Tuning a minibinder against an Rrf2 family transcriptional regulator

A leucine sits on a helix of the target, a bacterial Rrf2 family transcriptional regulator, offering a greasy side chain in a site otherwise rich in arginine, lysine and glutamine. The binder facing it is a 63-residue minibinder. Every effect on binding described here comes from a computed assessment of the interface rather than an experiment, and the structures are computed too.

Target sequence: MRLSAKADYACLAMLELAATMDATQPTRIKAIADTHQIPQRFLVQILLQLKTSGLVKSVRGASGGYNLARKPENISIADVIRAVDDRALAAPEDTNFQTSSSIVNALSKTWKQVHTEQLRILEKLSLAEILRRANAENVSSYQI

Starting binder: PKPLIIPDEYDSEKYQYFFSPLFNGEDFDFDEFKRRSGIDDDEDDEDILDELSAALDAVLAAA

Predicted structure:
């Protein structure tokens, strides 16, 4: 599986939106960029792609910004990656090998099985779960 | 690929060019959008994104 920097930034942006979900105002692009050190050239296209995919909503005006379009528990990491890098979750190509044989077929099946398990993991990882893990780490770091 | 329905208040050629990649899972070229729109570096990117988001909402509603 290949993950781009854009896919990483998209996940960070979505997690920030999930973390600020209870705020009285939508999250501003500058807040996302500054908090996670995301270059603005990526963040603009990321938000437009996420909006096109139905994962975020924008609110217009001086008090505006971005919110999630769904609850964090209903958005998986796979959903986010698919929205900004649709090739990242693609199955391995069958033409990676020069010849066809029982060994090549077994290895190809193995790689497809690894891919299927990776996708299953990413489909189960919600934004809410990742935030829960992040909060657990903060409590651990805070403890004596 | 289907042409996008661009509402009359927006430049159809420009928004067709810049928005069509979003529907194909491709990148939006923000630097080129600013250059082609005559937007200087002093403009707040959040204001530009706000206008782009509104235009995209209009395109999505027309679909």
């Amino acid at each position: 599986m290949r993950l781009s920097a854009k896919a990483d930034y998209a996940c960070l942006a979505m997690l920030e939106l999930a973390a600020t979900m209870d705020a009285t105002q939508p999250t501003r692009i500058k807040a996302i960029a500054d908090t996670h050190q995301i270059p603005q050239r990526f963040l603009v296209q990321i938000l437009l792609q996420l909006k096109t995919s139905g994962l975020v909503k924008s609110v217009r005006g001086a008090s505006g910004g971005y919110n999630l379009a769904r609850k964090p528990e209903n958005i998986s990491i796979a959903d986010v990656i698919r929205a900004v890098d649709d090739r990242a979750l693609a199955a391995p190509e069958d033409t990676n090998f020069q010849t066809s044989s029982s060994i090549v077929n077994a290895l190809s099946k193995t790689w497809k099985q690894v891919h299927t398990e990776q996708l299953r993991i990413l489909e189960k990882l919600s934004l809410a779960e990742i935030l829960r893990r992040a909060n657990a780490e903060n409590v651990s770091s805070y403890q004596i | 690929p289907k042409p996008l329905i661009i509402p009359d208040e927006y430049d159809s050629e420009k928004y067709q060019y810049f928005f069509s990649p979003l529907f194909n899972g491709e990148d939006f070229d923000f630097d080129e959008f600013k250059r082609r729109s005559g937007i200087d570096d002093d403009e707040d990117d959040e204001d530009i994104l706000d206008e782009l988001s509104a235009a995209l909402d209009a395109v999505l509603a027309a679909a």

That leucine is the target's Leu48, and the binder's Leu22, Phe28, Leu49 and Leu52 gather around it. Elsewhere, the binder's Asp27, Glu46, Asp50 and Asp57 form salt bridges with the target's Lys6, Arg28, Arg60 and Lys51, respectively. Each step mutates the best binder so far, called the reference, and is compared with it.

Step 1 changes lysine 34 to arginine and leucine 60 to methionine, and the variant is predicted to bind better. Position 34, in the binder's second helix, has no lasting target contact with either side chain. In the third helix, Leu60 only grazes the target's Lys51, whereas the longer, flexible methionine rests against the target's Thr52. The binder's Glu46 also gains a hydrogen bond to the backbone of target Lys30, while its Leu49 loses touch with target Leu47. The new packing may help, but neither mutation is tested alone. Both enter the reference.

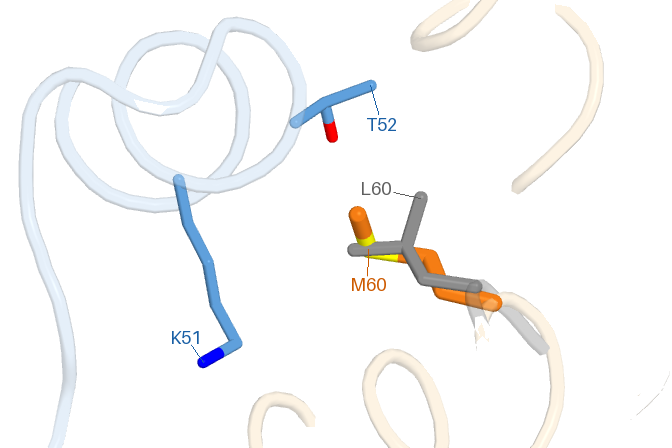
Leucine 60 to methionine near target Lys51 and Thr52, with the old side chain gray, the new one orange and target residues blue. Only one of the repeated predictions is pictured each time, with dashes for its possible hydrogen bonds; the text goes by what most predictions agree on, which may be fewer bonds.

Step 2 changes leucine 22 to isoleucine and glutamate 26 to phenylalanine. Predicted affinity is far lower. In the reference, Leu22 of the first helix lies against the target's Leu48 and Gln49, and the backbone of loop residue Glu26 hydrogen-bonds to that glutamine. The variant cannot be placed reliably on the target. Isoleucine's branching near the backbone or the bulky new ring could be responsible, and neither is kept.

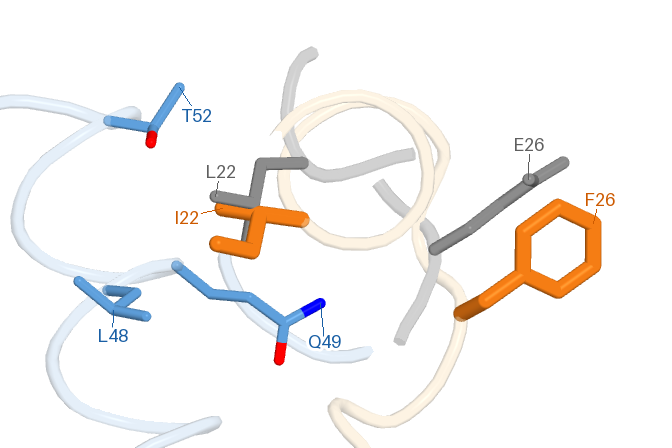
Leucine 22 to isoleucine and glutamate 26 to phenylalanine, overlaid on the reference pose with target Leu48, Gln49 and Thr52.

Step 3, serine 53 to aspartate, is predicted to weaken binding greatly. This third-helix serine touches the target's Lys51 and hydrogen-bonds to its Tyr66. Aspartate trades that bond for one to target Ser58 and adds salt bridges with target Lys51 and Arg60. That looks attractive, but other contacts shift: the binder's Phe28 leaves target Leu48, which binder Phe18 and Leu56 now touch, and binder Glu46 loses its bond to the backbone of target Ile29. The new charge pairs may come at the expense of overall fit, and serine stays.

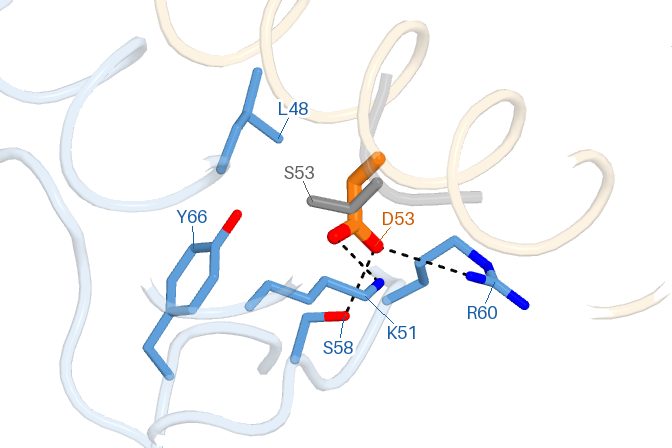
Serine 53 to aspartate among target Leu48, Lys51, Ser58, Arg60 and Tyr66.

Step 4 combines phenylalanine 28 to tyrosine with alanine 54 to glutamate, and the predicted effect is strongly negative. Beforehand, Phe28 reaches from a loop to the target's Leu48, and Ala54 in the third helix sits against the target's Arg60. Glutamate might be expected to suit an arginine neighbor, but no dependable bound structure emerges to show what either new residue does. The pair is dropped.

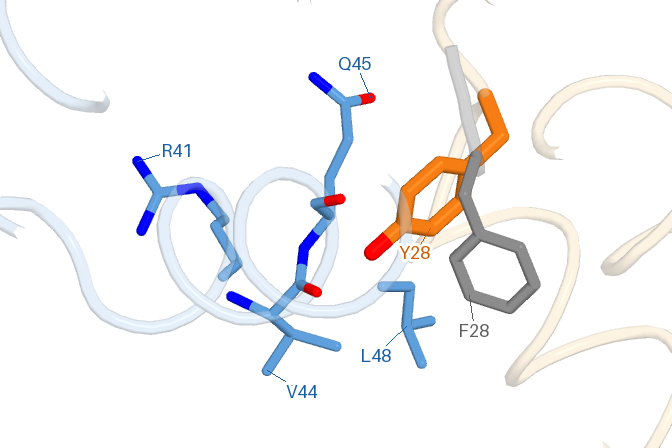
Phenylalanine 28 to tyrosine, overlaid on the reference pose with target Arg41, Val44, Gln45 and Leu48.

Step 5 changes phenylalanine 28 to tyrosine alone. The variant is predicted to bind far worse, and its position on the target is uncertain. Tyrosine adds only a hydroxyl to the ring that meets the target's Leu48, so this spot probably lacks the room or a partner for a polar group. This mutation would be enough to account for step 4, leaving the effect of glutamate 54 unknown. Phenylalanine remains.

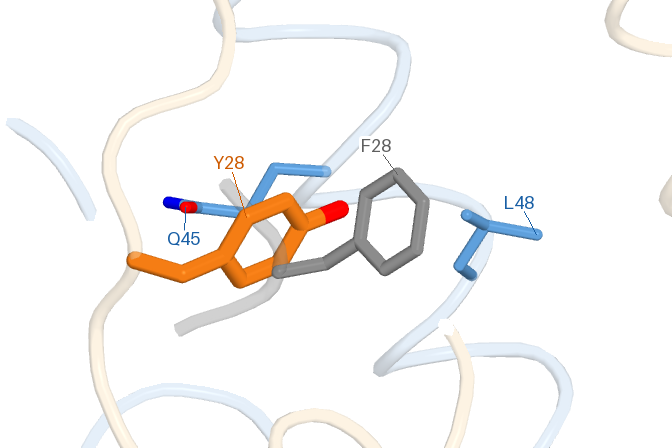
Phenylalanine 28 to tyrosine, laid onto the reference pose beside target Gln45 and Leu48.

In step 6, phenylalanine 28 to tyrosine comes with serine 53 to aspartate, and predicted affinity is much lower. The mutations alter both the ring on target Leu48 and the hydrogen-bond partner of target Tyr66. The complex is too uncertain to read new contacts from, and nothing suggests that either mutation compensates for the other. The reference stands.

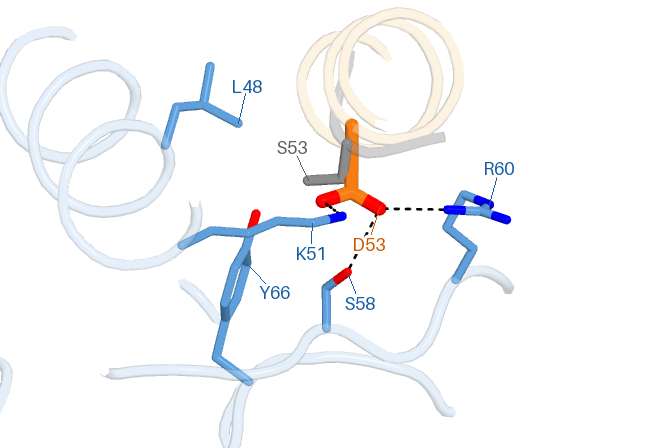
Serine 53 to aspartate, shown with target Leu48, Lys51, Ser58, Arg60 and Tyr66.

Step 7, aspartate 31 to glutamate, is predicted to strengthen binding. From the second helix, aspartate only brushes the target's Arg41. Glutamate carries the same charge one carbon farther out and forms a salt bridge with it. The extra reach is one plausible cause, and glutamate's greater tendency to form helices is another. Glu31 is carried forward.

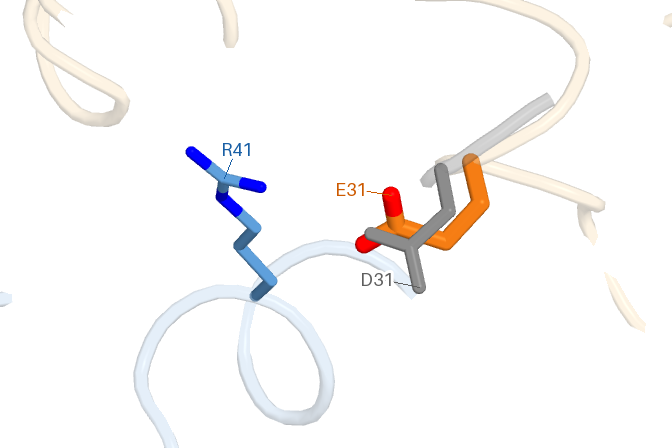
Aspartate 31 to glutamate beside target Arg41.

Step 8 pairs phenylalanine 28 to tyrosine with leucine 49 to alanine, giving a design predicted to bind much worse. In the reference, Leu49 extends from the third helix to the target's Ile29, Val44, Leu48 and Tyr66. Alanine would probably leave a hollow in this hydrophobic patch, though no trustworthy pose is available to check. Because Tyr28 is already damaging alone, the cost of alanine cannot be separated out. Both are discarded.

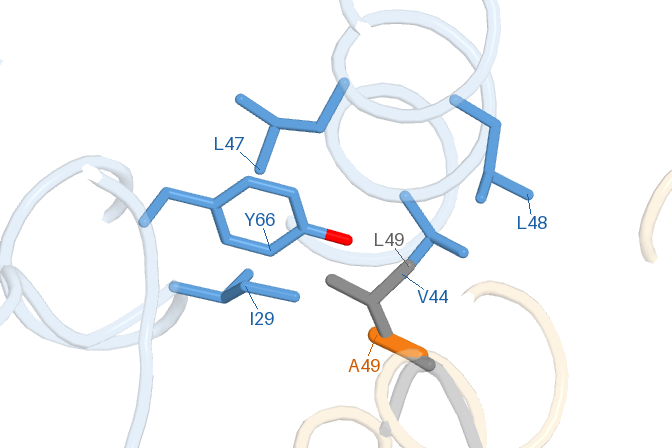
Leucine 49 to alanine among target Ile29, Val44, Leu47, Leu48 and Tyr66.

Step 9 repeats serine 53 to aspartate, now with Glu31 present, and the predicted effect is again strongly negative. As before, aspartate gives up target Tyr66 and engages target Lys51, Ser58 and Arg60. This time the contacts lost elsewhere are those of binder Leu22, Asp41 and Glu46 with target Thr52, Arg41 and Arg28, respectively. Gains by binder Leu56 and Asp57 apparently do not make up for the rearrangement, and serine is retained.

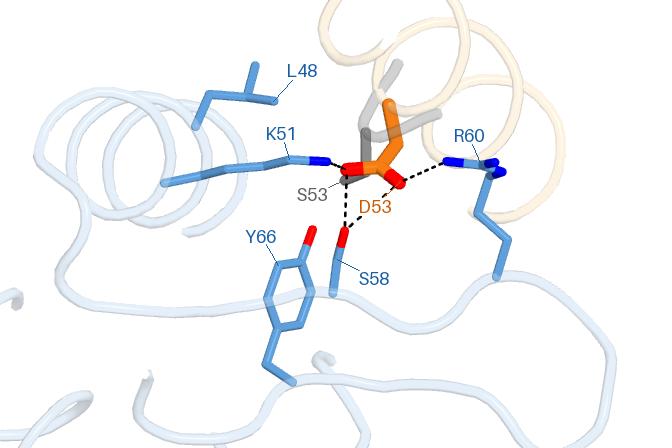
Serine 53 to aspartate, with target Leu48, Lys51, Ser58, Arg60 and Tyr66 nearby.

Step 10 applies phenylalanine 28 to tyrosine to the current reference. Predicted affinity is far lower. Where phenylalanine lies against the target's Leu48, the tyrosine variant has no well-defined binding arrangement, so Glu31 does not appear to make the hydroxyl tolerable. The mutation is set aside.

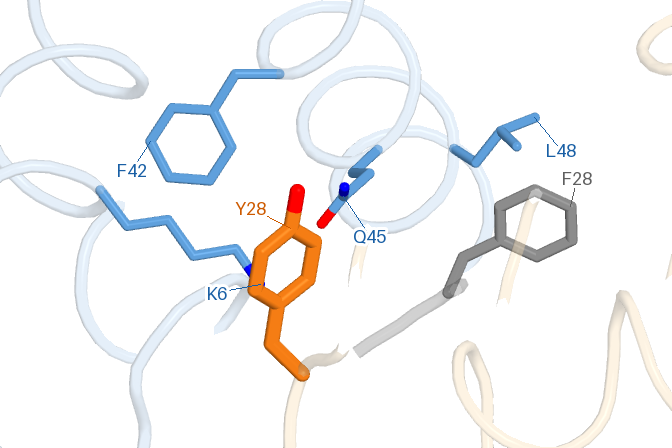
Phenylalanine 28 to tyrosine, superimposed on the reference pose with target Lys6, Phe42, Gln45 and Leu48.

Step 11 changes phenylalanine 28 to threonine and aspartate 50 to glutamate, which together are predicted to weaken binding sharply. The small threonine contacts the target's Gln45 in place of Leu48, which binder Phe18 and Leu56 now touch. In the third helix, Glu50 keeps aspartate's hydrogen bond to the backbone of target Gly61 but loses the packing and salt bridge with target Arg60. A longer acid evidently need not preserve a charge pair. Either loss could matter, and neither mutation is adopted.

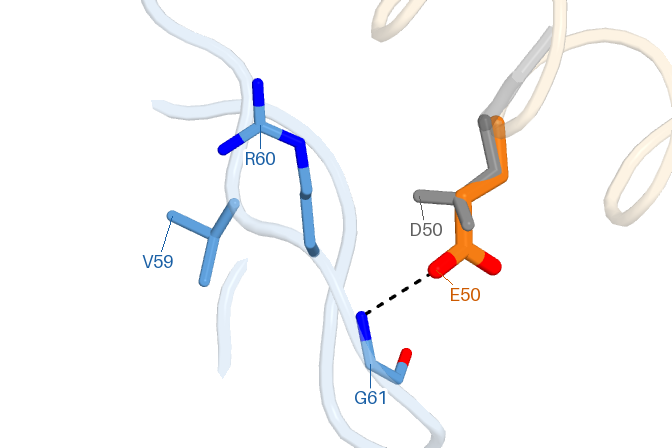
Aspartate 50 to glutamate beside target Val59, Arg60 and Gly61.

Step 12, proline 3 to lysine, leaves predicted affinity about the same. Neither residue makes steady contact with the target from this loop near the binder's amino terminus, which probably explains why such different chemistry matters so little. The reference keeps proline.

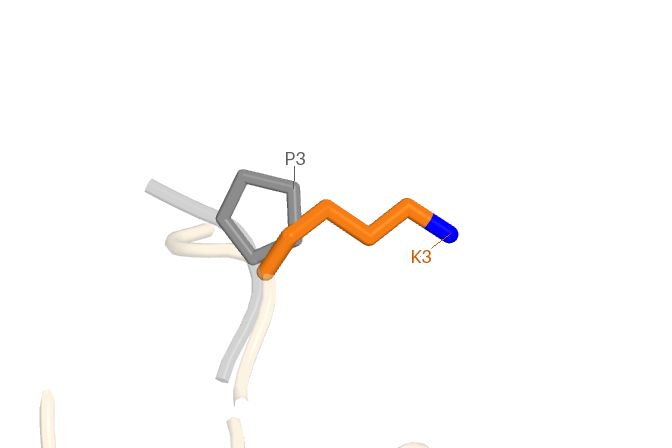
Proline 3 to lysine, with no target residue close enough to draw.

Step 13 changes phenylalanine 23 to leucine and arginine 34 back to lysine, and the variant is predicted to bind far worse. In the reference, Phe23 of the first helix meets target Thr52, and Arg34 now lies along target Arg41 despite their like charges, as the flat ends of arginines sometimes can. Neither replacement holds a target contact. Binder Asp41 also loses its salt bridge with target Arg41, and binder Glu46 its bond to the backbone of target Lys30. Shorter reach at either position may be the cause, and both mutations are rejected.

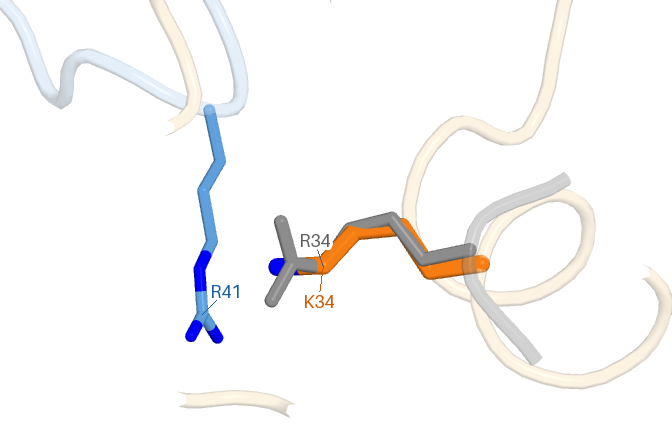
Arginine 34 to lysine near target Arg41.

In step 14, glutamate 31 to asparagine, the predicted effect is roughly neutral. The salt bridge with target Arg41 gives way to a glancing contact. This tempers the reading of step 7: if an uncharged residue does about as well as glutamate, the bridge is unlikely to explain that gain by itself. Removing aspartate may have been what counted, though the contacts do not say why. Glu31 stays.

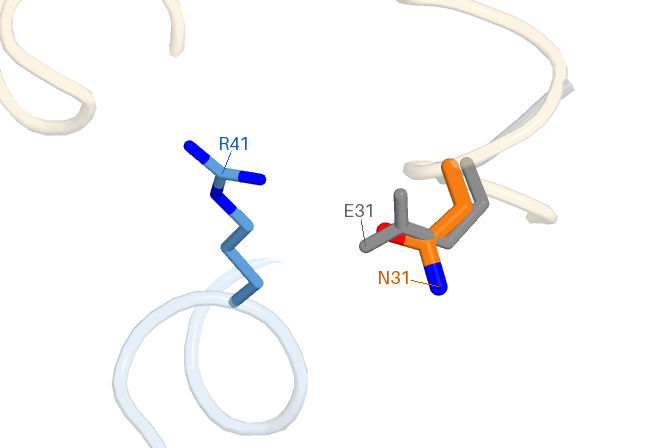
Glutamate 31 to asparagine next to target Arg41.

Step 15 changes phenylalanine 30 to tyrosine, and predicted affinity is higher. From the second helix, phenylalanine touches the target's Arg41, Val44 and Gln45. Tyrosine keeps Arg41 and Val44, lets go of Gln45 and shows no new hydrogen bond, so the contacts do not explain the gain. A hydroxyl may simply suit this partly polar setting. Tyr30 joins the reference.

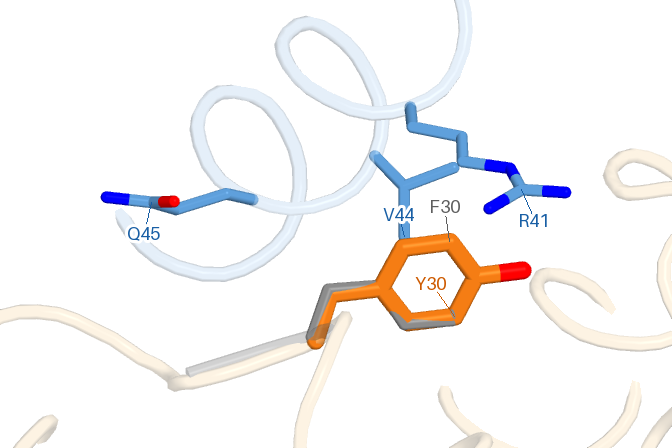
Phenylalanine 30 to tyrosine with target Arg41, Val44 and Gln45.

Step 16, phenylalanine 28 to threonine on its own, is predicted to weaken binding greatly. With the ring that covered target Leu48 gone, the binder finds no convincing placement. Threonine is thus damaging even without the Glu50 of step 11. It is probably too small and polar for this contact, and it is not kept.

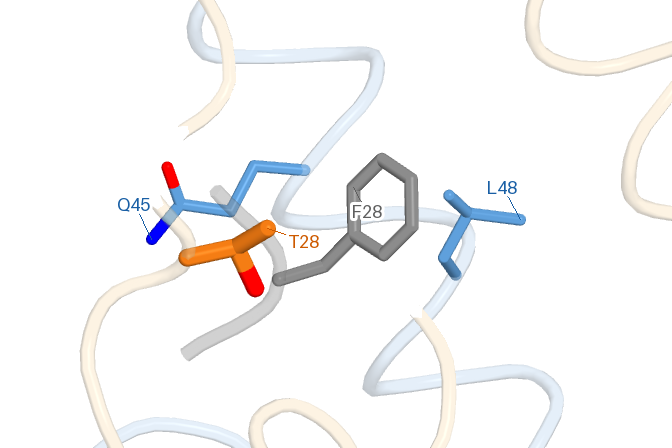
Phenylalanine 28 to threonine, overlaid on the reference pose with target Gln45 and Leu48.

Step 17 changes phenylalanine 23 to tyrosine and arginine 34 to phenylalanine. The predicted effect is strongly negative. One mutation adds a hydroxyl to the ring on target Thr52, and the other puts a hydrophobic ring where arginine met target Arg41. Removing a like charge might seem helpful, but the variant has no reliable pose and the two effects cannot be told apart. The reference is unchanged.

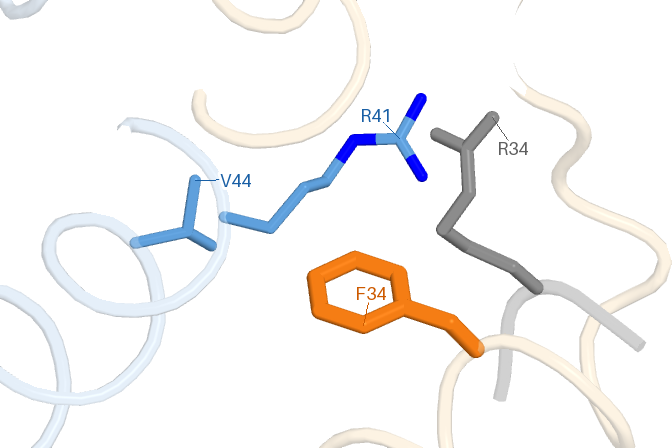
Arginine 34 to phenylalanine, laid onto the reference pose with target Arg41 and Val44.

The best design is the one from step 15, which carries Tyr30, Glu31, Arg34 and Met60. It is predicted to bind far better than the starting binder, and its interface is modelled with confidence.

Final binder: PKPLIIPDEYDSEKYQYFFSPLFNGEDFDYEEFRRRSGIDDDEDDEDILDELSAALDAVMAAA

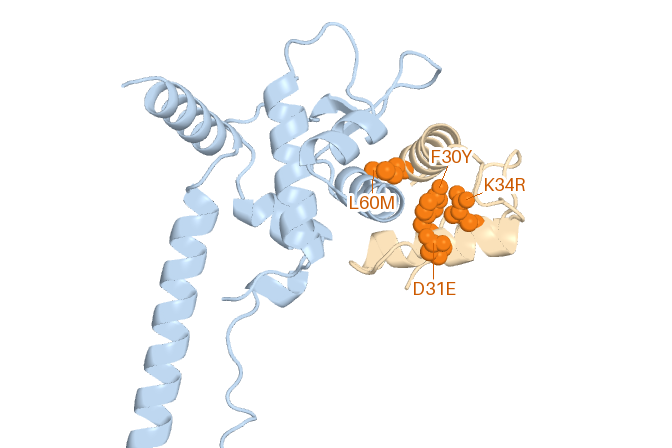
The final complex, with the target pale blue, the binder pale orange and side chains that differ from the start as orange spheres.

The predictions favor a binder that surrounds the target's Leu48 with hydrophobic side chains. The clearest preference is phenylalanine at binder position 28, where both tyrosine and threonine sharply lower predicted affinity. Binder leucines 22, 49 and 52 complete that cluster, and Phe23 and Met60 cover the target's Thr52, although none of these is tested alone. Facing the target's Arg41, tyrosine is favored over phenylalanine at binder position 30, and glutamate over aspartate at 31, where asparagine does about as well as glutamate. Support for arginine at 34 comes only from paired mutations.

Around this core, the favored design keeps binder Asp27, Glu46, Asp50 and Asp57 opposite the target's lysines and arginines, and a small, neutral serine at 53 bonded to the target's Tyr66. The predictions argue against shrinking the ring at 28 or making it polar, and against aspartate at 53, where new salt bridges come with lost contacts elsewhere and much weaker predicted binding.